A binder for glutaredoxin-1 has to satisfy several kinds of chemistry within one small patch. Around the target's active-site cysteines, a proline and a phenylalanine present nonpolar rings, loops expose backbone groups that need hydrogen-bond partners, and charges of both signs lie nearby. Covering this surface displaces water, so the problem is to bury the nonpolar parts without leaving the polar ones unpaired.

The target sequence is: MAQQFVESRISFDKVVLFIKPTCPFCISAQKVLNKYQFKAGRLQIHDITSHPEASSVQDYLQQKTGARTVPRVFIGEKCIGGGSDVEQLERSGKLKDMLHNIAAI

The starting design, a minibinder of 73 residues, is: GQNVAGLEVRLRRSKEFSNIVFIEVKIEGEWYEAHYDKDDPPELNWAGDAIERKFRPFEDAILDAVKEFLRSQ

A model of the two together, with the target as the first chain:
Amino acid sequence: MAQQFVESRISFDKVVLFIKPTCPFCISAQKVLNKYQFKAGRLQIHDITSHPEASSVQDYLQQKTGARTVPRVFIGEKCIGGGSDVEQLERSGKLKDMLHNIAAI
Amino acid sequence: GQNVAGLEVRLRRSKEFSNIVFIEVKIEGEWYEAHYDKDDPPELNWAGDAIERKFRPFEDAILDAVKEFLRSQ
Repeated sequence: MAQQFVESRISFDKVVLFIKPTCPFCISAQKVLNKYQFKAGRLQIHDITSHPEASSVQDYLQQKTGARTVPRVFIGEKCIGGGSDVEQLERSGKLKDMLHNIAAI
Repeated sequence: GQNVAGLEVRLRRSKEFSNIVFIEVKIEGEWYEAHYDKDDPPELNWAGDAIERKFRPFEDAILDAVKEFLRSQ
């Protein structure tokens, strides 16, 4: 079920991305995050196309976060947005602070 | 670029992924990004959440232009 797929993966101490593998914005977001040394298990990437009802997962993410675009990026339990939102946080220096705040790095 | 519902739009095929069309849309002097995956239709994937909200009223028109672009390829 789409809700369980999303909710069981989000955690207060992790960064979680819901992605599609060929999405250029998903690739870009991962490159930004991979600059950091994450503690084991604290950066998780979930390919929603592996779910038999990927569209239902996107519908739930739209209900939960206000958008169904990928990537959907969660730092802790907060959705920070998509690919350009990750890049903006990196450019401003805020991304590092957020990752420290949840002790993911 | 072409006019789509009053917006200047640029479309191009990705060199890296044959199924991806990159989309740039200009409003008030600023360019905004999305892409369309022809193997994962039917929607546009906007680069950020504020961008998605800004262009939501134009999504169907832009999507139609993307589909026509792919047909002409």

The binder meets the site with strands and loops. Each mutant is made from the current lead, the best design so far, and is compared with it. All structures and binding effects described here are computed predictions, and none has been measured.

## Mutant 1: N19Q and F22L

The binder edits N19Q, in a loop, and F22L, in strand 3, together give a predicted gain in affinity. N19 has no stable partner, whereas the longer glutamine just reaches target T22. F22 rests against target P24, which the smaller leucine only grazes. These modest changes do not explain the gain, and neither edit can be credited alone. Both are carried forward in the current lead.

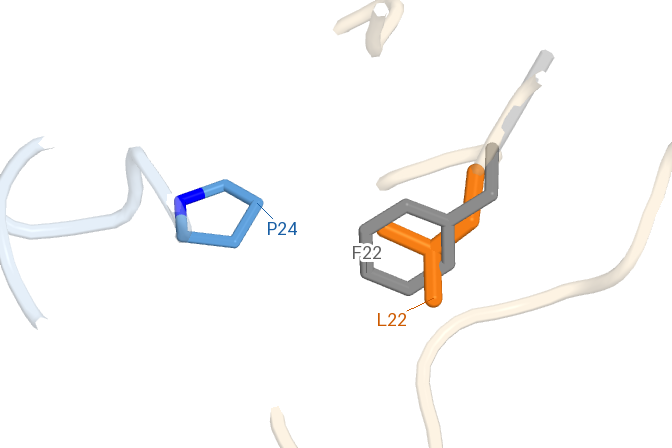
The F22L edit is shown with target P24, with the old side chain in gray, the new one in orange and the target residue in blue. Throughout, dashed lines are the polar contacts of just the one model drawn; only those that persist from model to model count as bonds in the text.

## Mutant 2: H35K and N45L

Combining H35K in strand 4 with N45L in a loop is expected to reduce affinity sharply. In the current lead, H35 lies against target C23, P24 and F25, while N45 contacts target T69 and V70 and hydrogen-bonds to the V70 backbone. The mutant cannot be placed reliably on the target. Leucine's side chain cannot make that bond, and lysine brings charge to a nonpolar patch, so either edit could be responsible.

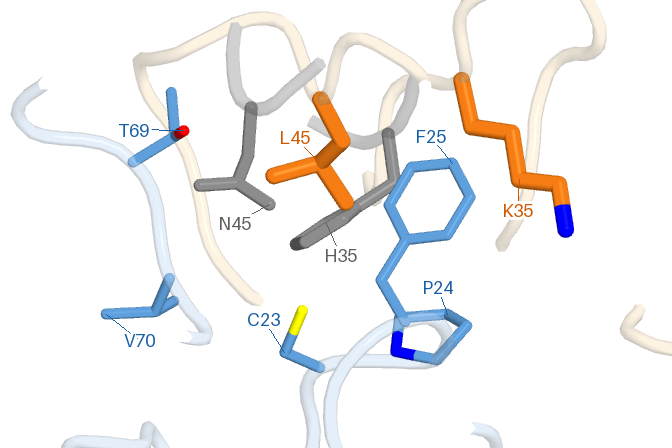
Binder edits N45L and H35K are shown with target C23, P24, F25, T69 and V70.

## Mutant 3: A47M

The loop edit A47M brings a predicted loss. Alanine touches target F25, and its backbone hydrogen-bonds to the backbones of target G83 and S84. Methionine keeps the F25 contact and the bonding to S84, and adds packing against S84, but the bond to G83 disappears. The larger side chain probably shifts the binder loop out of its close fit. The current lead keeps alanine.

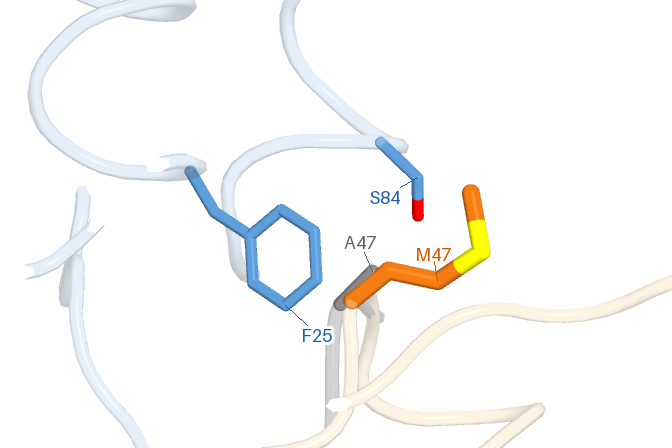
Binder edit A47M is shown with target F25 and S84.

## Mutant 4: D40Y

D40Y, also in a loop, is expected to reduce affinity. Aspartate forms a salt bridge with target K20, whereas tyrosine lies against K20 and target T49. The new packing apparently does not compensate for giving up a negative partner for the lysine, and D40 stays.

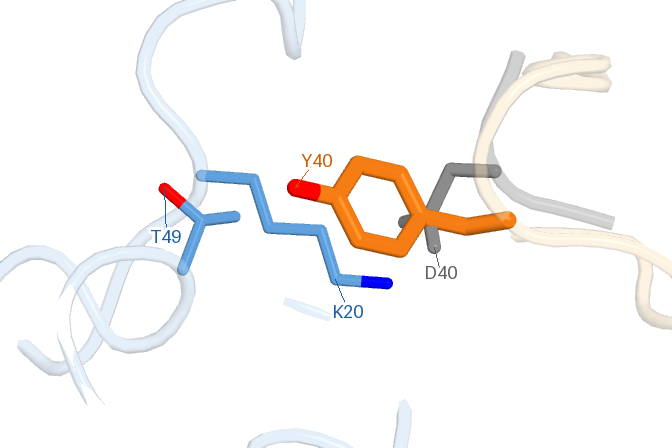
Binder edit D40Y is shown with target K20 and T49.

## Mutant 5: N45M

A large predicted loss follows from N45M alone. The binder's asparagine fits against target T69 and V70, but with methionine no dependable bound arrangement emerges. Although methionine is flexible and can pack well, it lacks the amide that pairs with the V70 backbone. Covering a backbone polar group without supplying a partner is a plausible cost.

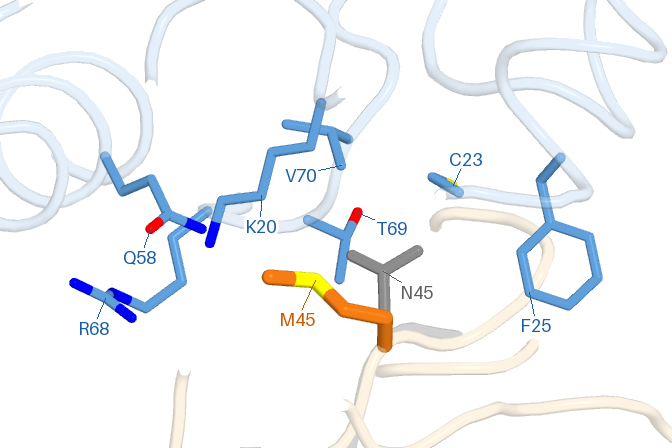
Binder edit N45M is shown with target residues including R68, T69 and V70.

## Mutant 6: N45S and G48N

The loop edits N45S and G48N are together expected to reduce affinity greatly. In the current lead, N45 bonds to target V70 and G48 brushes target S84 and D85; the mutant's placement is uncertain. Serine is polar but may be too short to replace asparagine. Losing glycine may also crowd the loop or restrict its backbone angles, and the two effects cannot be separated.

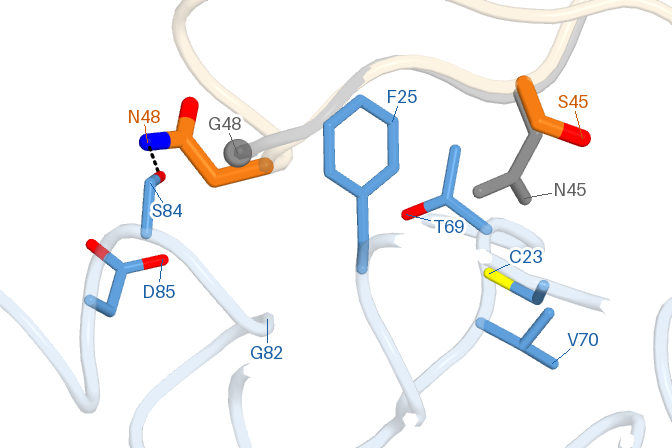
Binder edits N45S and G48N are shown with target residues including T69, V70, S84 and D85.

## Mutant 7: H35Y and N45L

Pairing H35Y with N45L produces a large predicted loss, with no trustworthy model of the new contacts. Tyrosine preserves a ring where histidine meets target C23, P24 and F25, though a bulkier one. Leucine again removes the amide that bonds to target V70. Given the result for N45M, that removal may be sufficient, and the effect of tyrosine remains unknown.

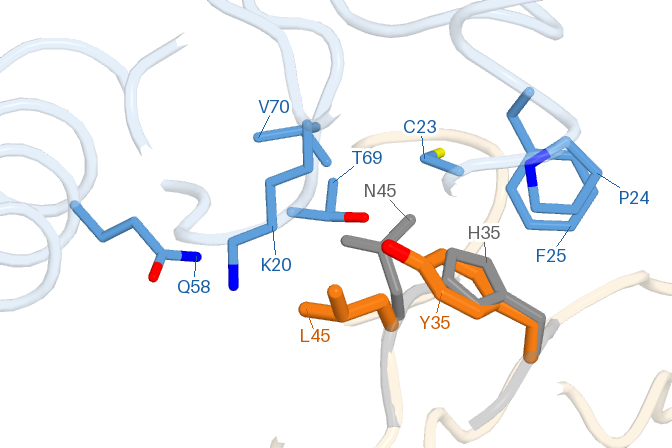
Binder edits H35Y and N45L are shown with target residues including C23, P24, F25, T69 and V70.

## Mutant 8: E52Q

E52Q, in helix 1, leaves predicted affinity essentially unchanged. Glutamate makes only glancing contact with target T69, and glutamine is similarly peripheral to target A67 and T69. The edit removes a charge while preserving shape, which suggests that this charge contributes little. It is not carried forward.

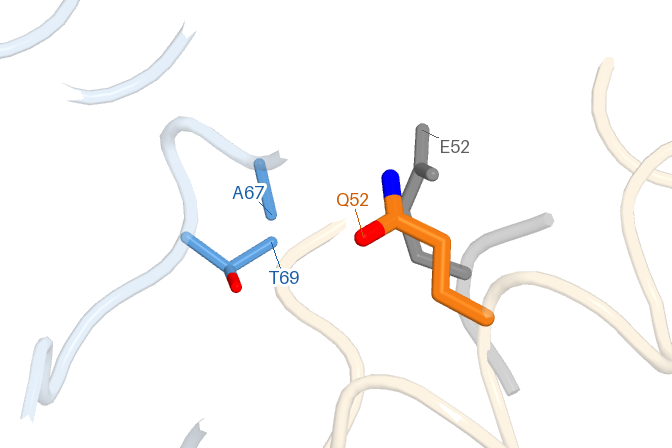
Binder edit E52Q is shown with target A67 and T69.

## Mutant 9: N45I

On its own, N45I is expected to reduce affinity severely. Asparagine's contacts with target T69 and V70 give way to a complex too uncertain to interpret. Branched isoleucine and flexible methionine differ in shape yet fare alike, pointing to the missing hydrogen bond to V70 as a likely common cause.

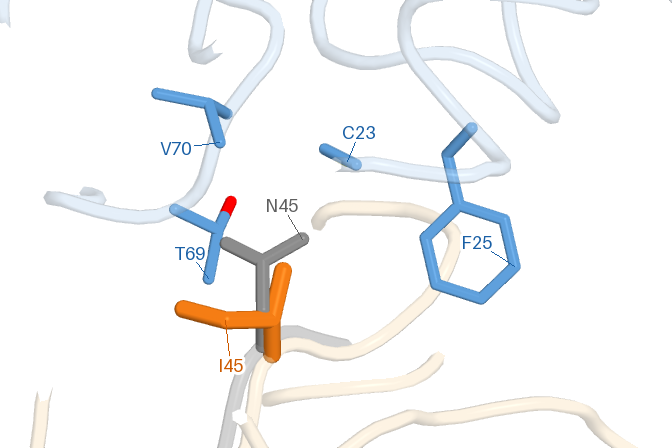
Binder edit N45I is shown with target C23, F25, T69 and V70.

## Mutant 10: L7F and E33L

L7F in strand 2 and E33L in strand 4 are together predicted to be about neutral. Binder position 7 has no persistent contact with the target before or after. At position 33, leucine lies against target F25 as glutamate does. Unless the edits offset each other, a more hydrophobic side chain here seems to add little. Neither is kept.

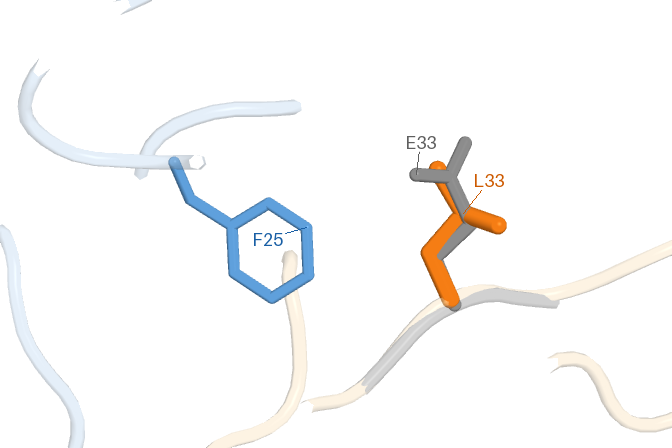
Binder edit E33L is shown with target F25.

## Mutant 11: D49L

The loop edit D49L causes a large predicted loss. Aspartate forms a salt bridge with target R72 and sits against target G81, although it also lies near the negative charge of target D85. The leucine mutant has no well-defined position on the target. Any relief from repulsion appears to be outweighed by losing the salt bridge and putting a nonpolar group among charges.

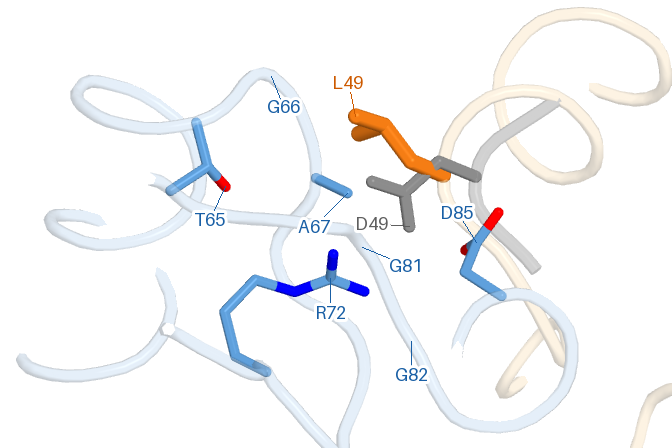
Binder edit D49L is shown with target residues including R72, G81 and D85.

## Mutant 12: I20Q and A47I

I20Q in strand 3, combined with the loop edit A47I, is expected to reduce affinity markedly. I20 only skims target T22, whereas A47 makes backbone hydrogen bonds to target G83 and S84. The new contacts cannot be assigned with confidence. Isoleucine branches close to its backbone and may obstruct those bonds, consistent with A47M, but I20Q could also contribute.

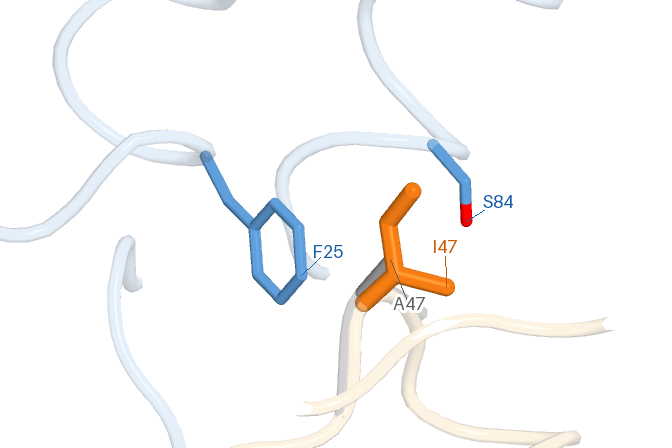
Binder edit A47I is shown with target F25 and S84.

## Mutant 13: E33R

The charge reversal E33R in strand 4 is expected to enhance affinity. Arginine retains glutamate's packing against target F25 and adds a salt bridge to target E87. Its long hydrocarbon stem can lie along a ring while its charged tip reaches an acid. Since glutamate, leucine and arginine all contact F25, the new charge pair is the likeliest source of the gain. This mutant becomes the current lead.

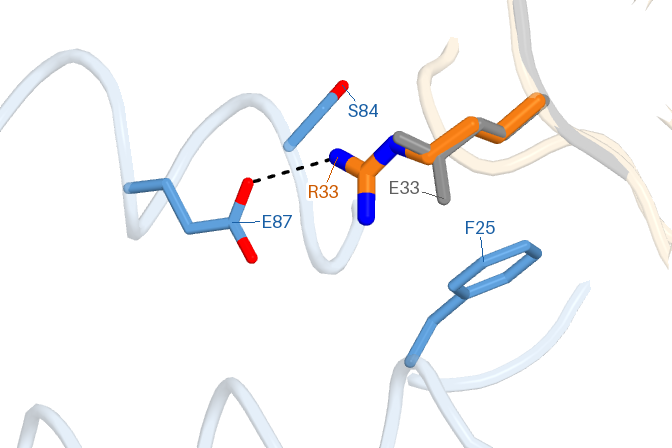
Binder edit E33R is shown with target F25, S84 and E87.

## Mutant 14: W46L

Predicted affinity scarcely moves with the loop edit W46L. Tryptophan lightly touches target F25 and T69, and leucine does the same while also grazing target V70. Despite its size and its place between binder N45 and A47, the indole ring seems to supply little of the interface. The current lead retains W46.

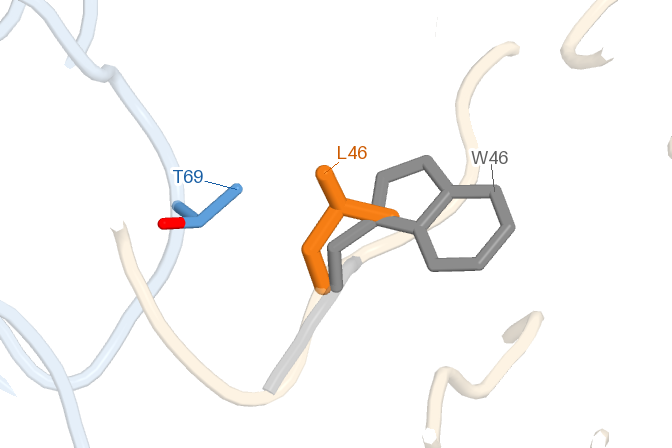
Binder edit W46L is shown with target T69.

## Mutant 15: D49L

D49L, now made in a binder carrying R33, again gives a large predicted loss. Here aspartate pairs with target R72, contacts target G81 and bonds through its backbone to target D85. With leucine, the binder once more lacks a reliable placement. The added salt bridge to target E87 evidently cannot stand in for what D49 provides.

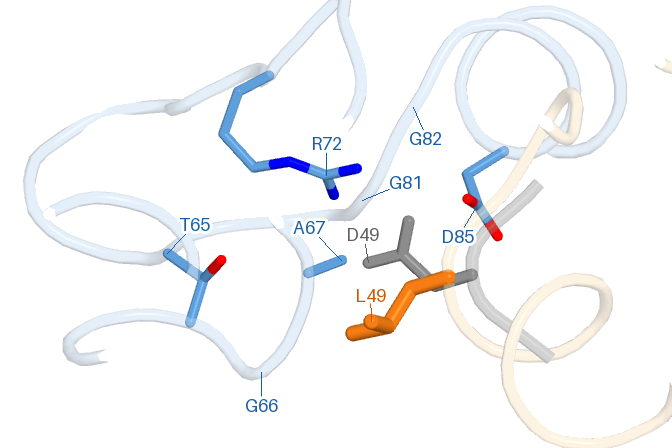
Binder edit D49L is shown with target residues including R72, G81, G82 and D85.

## Mutant 16: W46S and A47V

The adjacent loop edits W46S and A47V are expected to reduce affinity steeply, and the bound geometry becomes uncertain. W46 has only light contact with target F25 and T69, while the backbone of A47 pairs with target G83 and S84. Crowding by branched valine would fit the other results at binder position 47. However, tolerance of leucine at position 46 does not establish that small, polar serine is harmless.

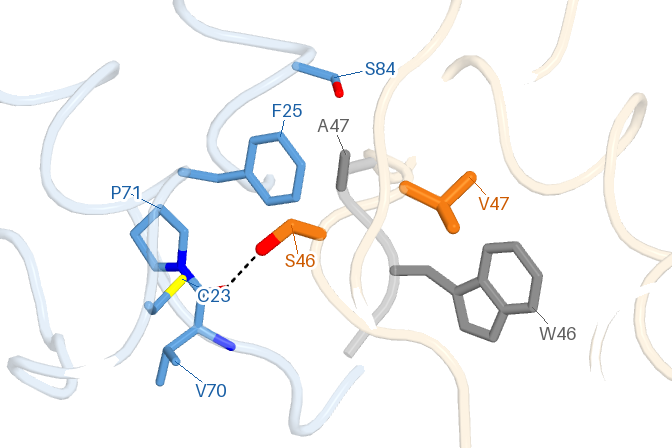
Binder edits A47V and W46S are shown with target C23, F25, V70, P71 and S84.

## Mutant 17: H35A

H35A, in strand 4, yields a predicted gain. Histidine contacts target C23, P24 and F25, while alanine keeps P24 and F25 and gives up C23. Elsewhere, binder N45 recovers the packing against target V70 seen in the starting design. A methyl group may suit the nonpolar rings better than a larger, polar imidazole, and may leave room for the neighboring loop to settle. The edit is carried forward.

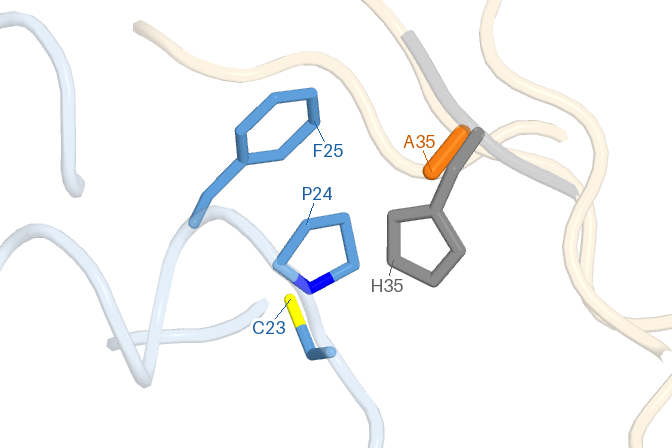
Binder edit H35A is shown with target C23, P24 and F25.

## The resulting design

Mutant 17 is the best design overall. It carries N19Q, F22L, E33R and H35A, which together give a large predicted gain over the starting design and a confidently modelled interface.

Its sequence is: GQNVAGLEVRLRRSKEFSQIVLIEVKIEGEWYRAAYDKDDPPELNWAGDAIERKFRPFEDAILDAVKEFLRSQ

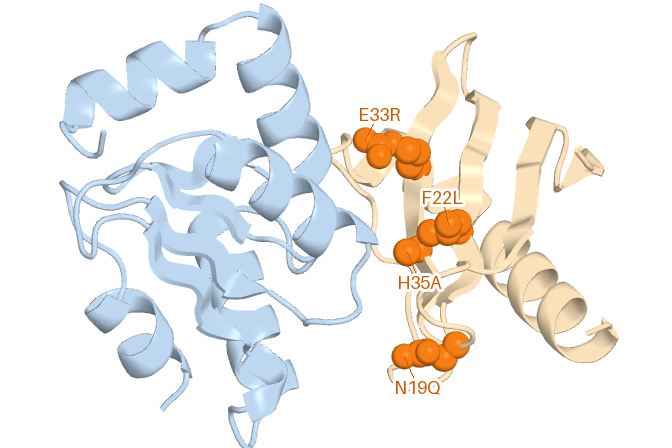
The whole final complex shows the target in pale blue and the binder in pale orange, with side chains that differ from the start as orange spheres.

## What the target favors

The predictions favor a binder loop that closely matches the target's polar groups. Asparagine at binder position 45 supplies a hydrogen bond to the backbone of target V70. Alanine at 47 appears small enough to allow backbone pairing with target G83 and S84, and aspartate at 49 pairs with target R72 despite the nearby target D85. Glycine at 48 bonds to target S84 in the final model and is prudent to keep, although it is never edited alone.

Over target P24 and F25, the predictions favor modest nonpolar contact, with alanine preferred to histidine at binder position 35. Leucine at 22 also meets P24, but its contribution is not separated from that of Q19. Around this patch, complementary charges are preferred: aspartate at 40 for target K20, and arginine at 33 for target E87. Binder E43 pairs with target R68 and binder F17 rests on target T22, though neither is tested.

Binder positions 46 and 52 tolerate leucine and glutamine, respectively, without predicted benefit. The changes to avoid, on these predictions, are nonpolar replacements for N45 or D49, added bulk at A47, and trading the salt bridge of D40 for aromatic packing.